Student: The target is an HTH lysR-type domain-containing protein from Pseudomonadota.

Target sequence: MDTKWLEDFVSLAETRSFSRSAQLRHITQSAFSRRIQSLEAWAGTDLINRSSYPTTLTPAGEVLHAKALELLQSLQSIKSEMKDEHDPKSDNHPA

Starting minibinder: DEEEEAEEVKKVYSGLLKFFIYQMEEFVDDIKEERKKDKKGDDSESAEKIAKKLEKLKKMLEDLVKESEDGEDPEEVFEKFMKKIKKILNQ

A model of the two together, with the target as the first chain:
Amino acid sequence: MDTKWLEDFVSLAETRSFSRSAQLRHITQSAFSRRIQSLEAWAGTDLINRSSYPTTLTPAGEVLHAKALELLQSLQSIKSEMKDEHDPKSDNHPA
Amino acid sequence: DEEEEAEEVKKVYSGLLKFFIYQMEEFVDDIKEERKKDKKGDDSESAEKIAKKLEKLKKMLEDLVKESEDGEDPEEVFEKFMKKIKKILNQ
Repeated sequence: MDTKWLEDFVSLAETRSFSRSAQLRHITQSAFSRRIQSLEAWAGTDLINRSSYPTTLTPAGEVLHAKALELLQSLQSIKSEMKDEHDPKSDNHPA
Repeated sequence: DEEEEAEEVKKVYSGLLKFFIYQMEEFVDDIKEERKKDKKGDDSESAEKIAKKLEKLKKMLEDLVKESEDGEDPEEVFEKFMKKIKKILNQ
């Protein structure tokens, strides 16, 4: 239960391919599919139209995709703000 | 069916709230643990700034959980919370 499930879903929404997303995420297709199913169970609704080829999102999936991007960006900003203070060598490159 | 699609969208927002609450609580706990271990190893001014942001995020998260439990519209609750996060990050 972490950001990995949302990142997996965002990848799927962009590639529209379970096999390609699993490849990009460096996991097996069955592991990827189980993570998507876990996210759908957590959300309480289907997010993916598995009967369509290529893969498409349900209307709920389209909303999740848009809001997941906002959420992940906010989390990254919070983490970056907490970690930037201890890497002065990156800031010591004024050119 | 438009009514069925609207109910499914509300479920997405509810799921996002639960997921986000869990992630934020876990992150706050991780920072508290690191702070206990590093009580005298870091600049106290920098650590104080981080601690103040953590308390603000924790309070926002507690408010979000209460609104969600009160049966408020999940979409409104989520958008309100995202606004508050963005406000804190822009300071």

Every structure and outcome here is a prediction, and nothing rests on measured binding.

What happens in the first step, with M24W, I50F and E79I in the binder?

Tutor: Computed binding goes down. Trp24 on helix 1 adds target Leu75 to its contacts, and Phe50 on helix 2 adds target Ile78. However, Ile79 on helix 3 gives up glutamate's salt bridge to target Lys67, which may outweigh the extra packing.

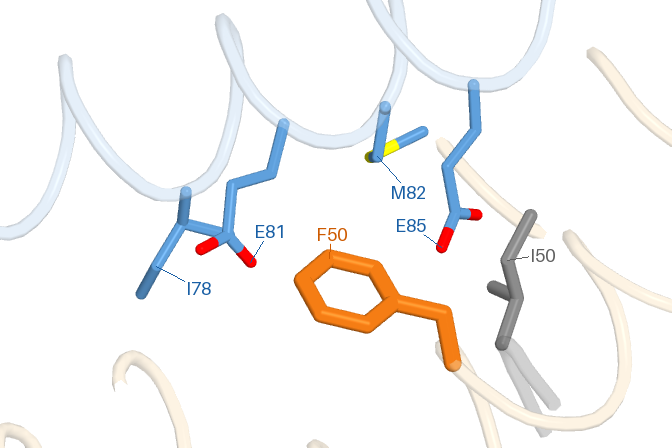
I50F near target Ile78 and Met82, with the old side chain gray, the new one orange and target residues blue. Dashes in these pictures mark polar contacts in a single prediction; only those that persist from model to model count as bonds in the text.

Student: What about V12N, I85F and L89W, again on the starting design?

Tutor: Predicted affinity is far lower, and no reliable binding arrangement emerges. Val12 on helix 1 normally meets target Ala60 and Leu64, while Ile85 and Leu89 on helix 3 meet target Ile78. Burying a polar amide or crowding in larger rings could each disturb these hydrophobic contacts.

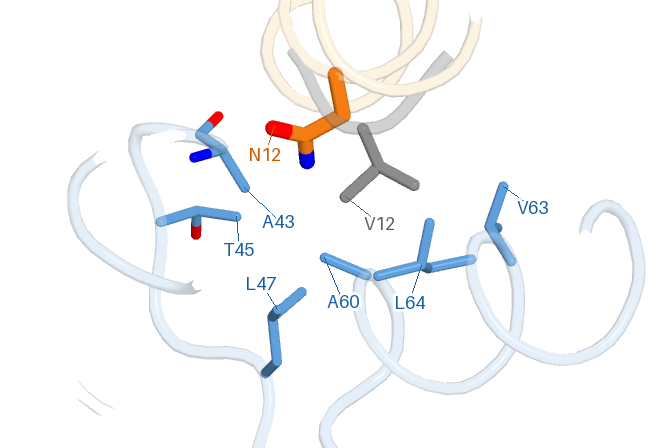
V12N among target Ala60, Val63 and Leu64.

Student: And E8S, F27L and K86R?

Tutor: This design is predicted to bind more tightly and becomes the incumbent. On helix 1, Ser8 hydrogen-bonds to Thr45 in a target loop, which the longer glutamate only grazes. Leu27 keeps target Lys79 and Met82 but leaves Ile78, now reached by binder Phe20. Arg86 on helix 3 loses the salt bridge to target Glu70. The new hydrogen bond may help, though its effect isn't isolated.

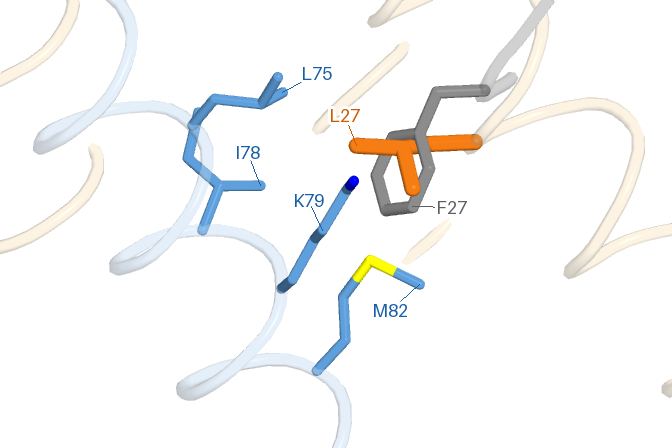
F27L beside target Ile78, Lys79 and Met82.

Student: From there, how do L16M, K53R and F78V fare?

Tutor: They come out far behind in the prediction. Met16 on helix 1 gains target Val63 but loses Leu6 and Ala68. Arg53 on helix 2 trades a salt bridge with target Glu81 for contact with Met82. Val78 on helix 3 seems too short to replace the ring covering target Lys67, Glu70 and Leu71.

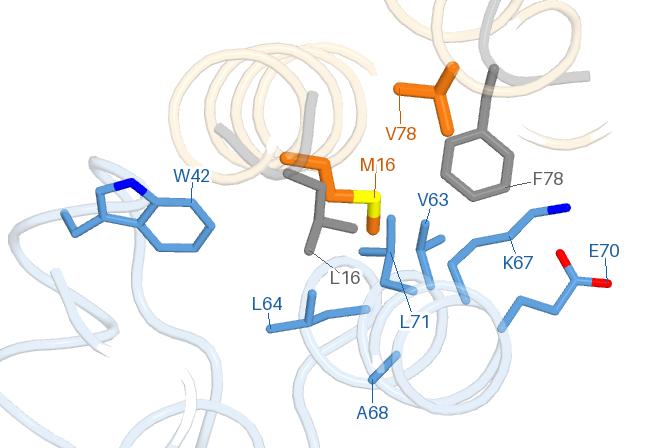
L16M and F78V with target Leu64, Lys67, Glu70 and Leu71.

Student: What do G15I and F19T do?

Tutor: Computed binding goes up, so both helix 1 mutations stay. Glycine, lacking a side chain, scarcely reaches target Trp42, whereas Ile15 nestles against Trp42, Ala43 and Leu64. Thr19 exchanges phenylalanine's contacts with target Met1, Thr3, Leu6 and Trp42 for a hydrogen bond to Trp5. Moving the bulk one helical turn plausibly fills this hydrophobic patch better.

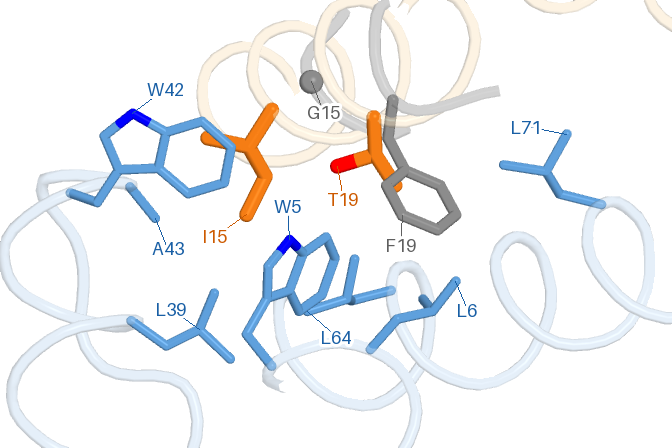
F19T and G15I near target Trp5, Trp42, Ala43 and Leu64.

Student: How about Q23F with E26Q?

Tutor: The pair is predicted to bind more weakly. On helix 1, Phe23 keeps glutamine's contacts with target Thr3 and Leu75 and adds Leu6, Leu71 and Leu72, while position 26 has no lasting partner either way. Binder Ile15 loses target Leu64, and binder Asp38 its hydrogen bond to target His86, so the ring may shift the overall fit.

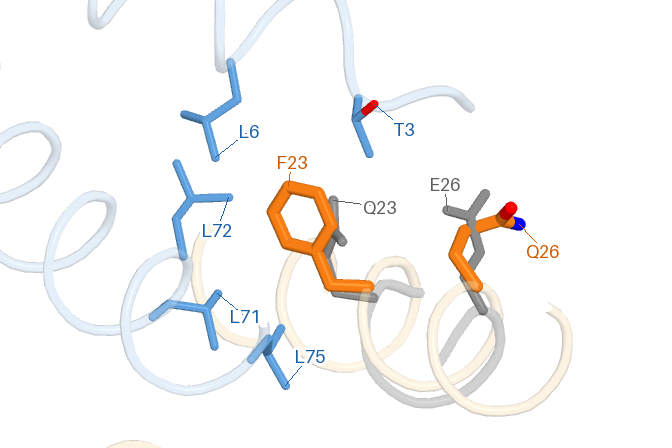
Q23F and E26Q with target Thr3, Leu6, Leu71 and Leu75.

Student: What follows from K11R and K53I?

Tutor: A large drop in predicted affinity. Arg11 on helix 1 preserves lysine's hydrogen bond to the backbone of target Gly44. Ile53 still touches target Met82 but cannot form lysine's salt bridges to Glu81 and Glu85, which looks like the likelier cost.

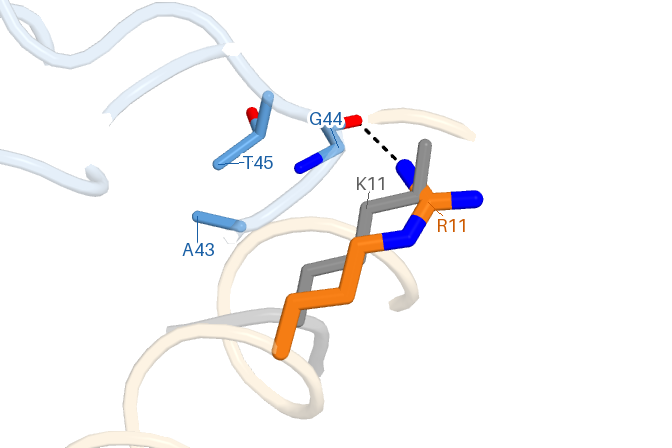
K11R beside target Ala43, Gly44 and Thr45.

Student: And Y22M, M24F and L27Q, all on helix 1?

Tutor: They come out behind in the prediction. Met22 adds target Asp2 and Trp42, and Phe24 adds target Ile78. But Gln27 only brushes target Lys79, where leucine rests against both Ile78 and Lys79, and binder Asp30 loses its salt bridge to that lysine. A polar residue at 27 may loosen this end of the helix.

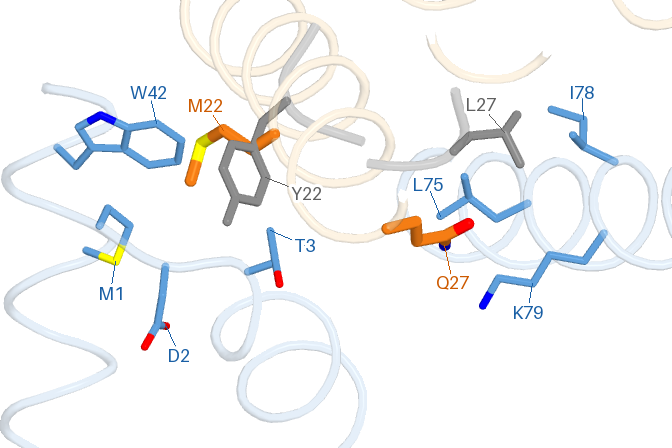
Y22M and L27Q with target Thr3, Trp42, Ile78 and Lys79.

Student: How does the step with M24Y and L89K go?

Tutor: Computed binding falls sharply. Tyr24 moves from target Leu75 to Ile78, while Lys89 leaves target Ser74 and Ile78 and reaches Glu81 without a salt bridge. Losing leucine's hydrophobic cover may hurt, as may the larger ring at 24.

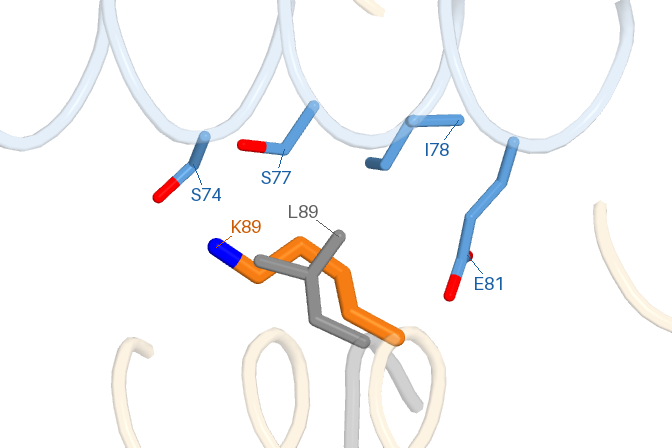
L89K near target Ser74, Ser77, Ile78 and Glu81.

Student: What about S8A and I50M?

Tutor: Predicted affinity is lower. Ala8 lacks the hydroxyl that bonds to target Thr45. Met50 only skims target Met82, Glu85 and His86, whereas isoleucine sits against the latter two. Either loss could contribute.

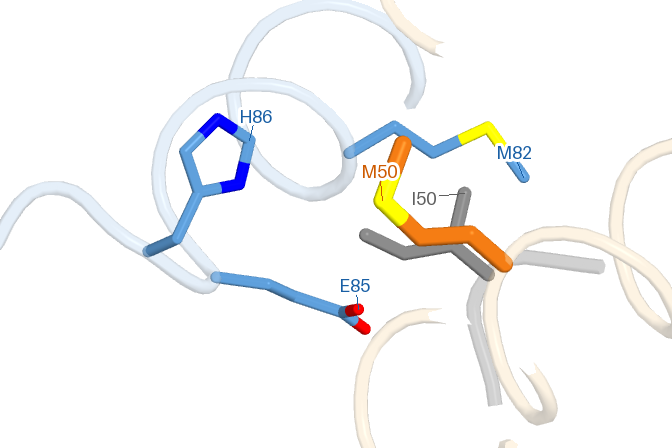
I50M beside target Met82, Glu85 and His86.

Student: And Y13W with E34H?

Tutor: That design is predicted to bind far more weakly, and its placement is too uncertain to read new contacts. In the incumbent's helix 1, Tyr13 lies against target Val63 and Lys67, while Glu34 hardly meets target Lys83. Tryptophan may be too bulky for tyrosine's place.

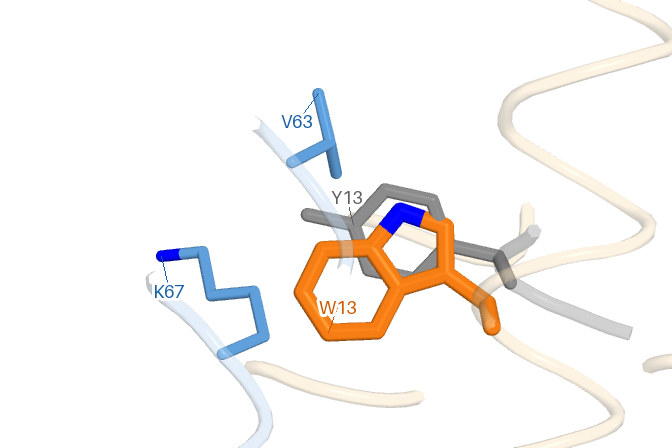
Y13W with target Val63 and Lys67.

Student: What happens with L16F and K18R?

Tutor: Computed binding drops steeply, with no dependable model of the complex. On helix 1, the incumbent's Leu16 fits against target Leu64 and Lys67, and its Lys18 lies along target Trp42. Since the L16M design also loses, leucine's shape may matter, though neither mutation appears alone.

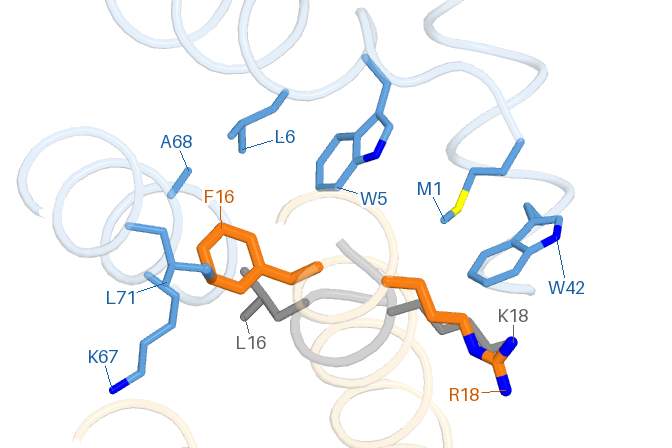
L16F and K18R near target Trp42, Lys67 and Leu71.

Student: How about I50M with I85V?

Tutor: This pair comes out ahead in the prediction and joins the incumbent. Met50 leaves target Glu85 and His86 for Met82, a hydrophobic partner. The smaller Val85 releases target Leu75 but keeps Ile78. Binder Thr19 gains target Leu71, and binder Met24 gains target Ile78. I50M loses alongside S8A on the same background, so the accompanying mutation matters. Perhaps valine lets the helices settle closer.

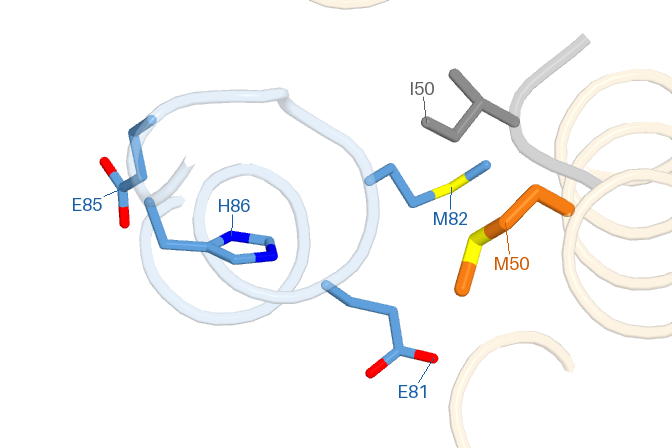
I50M among target Glu81, Met82, Glu85 and His86.

Student: What do Y22G and L27D do to that design?

Tutor: Predicted affinity is much lower. Gly22 loses tyrosine's contact with target Met1, and glycine tends to destabilize helices. Asp27 gives up target Ile78 and only grazes Leu75 and Lys79. As with glutamine, a polar group seems a poor substitute for leucine, even near a lysine.

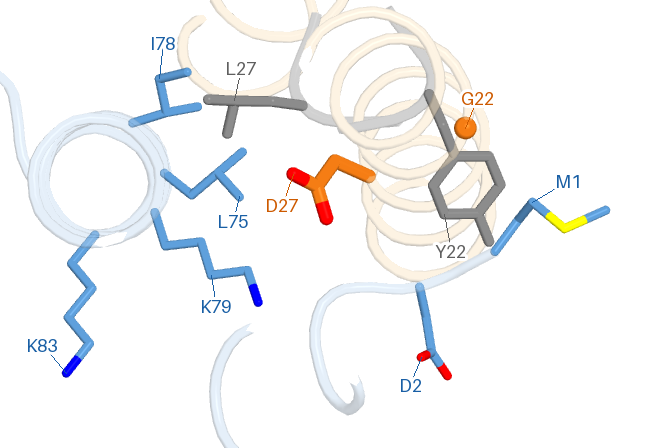
L27D and Y22G with target Met1, Leu75, Ile78 and Lys79.

Student: And V9I with K18N?

Tutor: They fall far behind in the prediction. Ile9 on helix 1 meets target Val63 just as valine does. The short Asn18 nearly loses target Trp42, and binder Ile15 slips off target Leu64. Lysine's long, cationic side chain may suit the tryptophan better, but the contacts don't fully explain so large a drop.

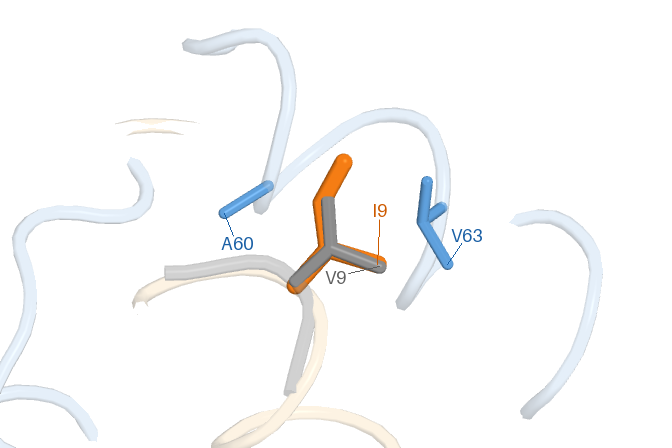
V9I beside target Ala60 and Val63.

Student: What about K18N with S46R?

Tutor: Computed binding goes down. This time Asn18 keeps target Trp42 and adds Met1, while position 46 on helix 2 has no stable partner before or after. Binder Val9 loses target Val63, and binder Met24 loses target Ile78. Both K18N designs lose, which suggests keeping lysine without proving the case.

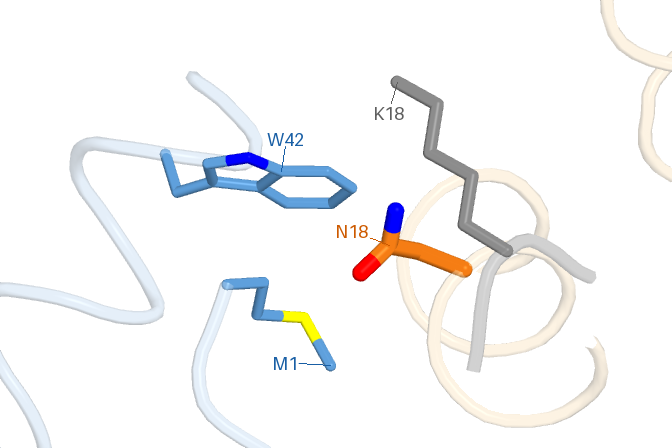
K18N near target Met1 and Trp42.

Student: Which design is best overall?

Tutor: The incumbent carrying E8S, G15I, F19T, F27L, I50M, I85V and K86R. It is predicted to bind far more tightly than the start, with a confidently modelled interface.

Its sequence: DEEEEAESVKKVYSILLKTFIYQMEELVDDIKEERKKDKKGDDSESAEKMAKKLEKLKKMLEDLVKESEDGEDPEEVFEKFMKKVRKILNQ

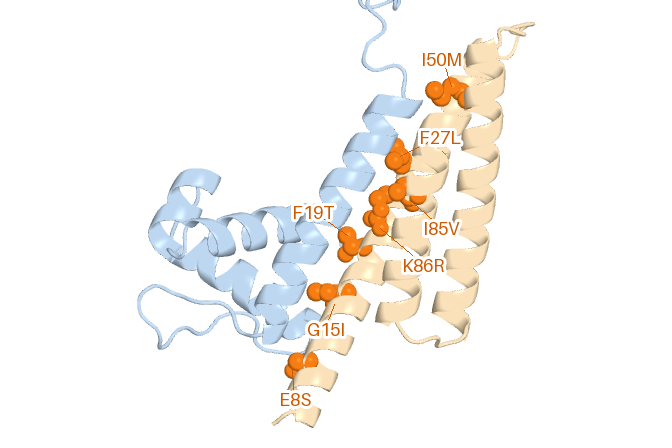
The final complex, with the target pale blue, the binder pale orange and side chains that differ from the start as orange spheres.

Student: So what does this target want from a binder?

Tutor: The predictions favor well-fitted hydrophobic side chains edged by polar contacts, although the grouped mutations make each position's preference an inference. On binder helix 1, aliphatic Val12, Ile15 and Leu16 surround target Leu64, Tyr13 covers target Val63 and Lys67, and small Thr19 joins Phe20 at target Leu71. Flexible or medium-sized nonpolar residues at binder positions 24, 27, 50, 85 and 89 cover target Ile78 and Met82.

Around that core, they favor a hydroxyl at binder position 8 for target Thr45, lysines at 11, 18 and 53 for target Gly44, Trp42 and Glu81 respectively, and glutamate at 79 for target Lys67.

They disfavor designs with polar residues at binder positions 12, 27 or 89, without the salt bridges from 53 or 79, with a small residue replacing Phe78, or with new or larger rings at 13, 16, 23, 24, 50, 85 or 89. Extra local contacts often come with losses elsewhere, so the fit is best judged across the whole interface.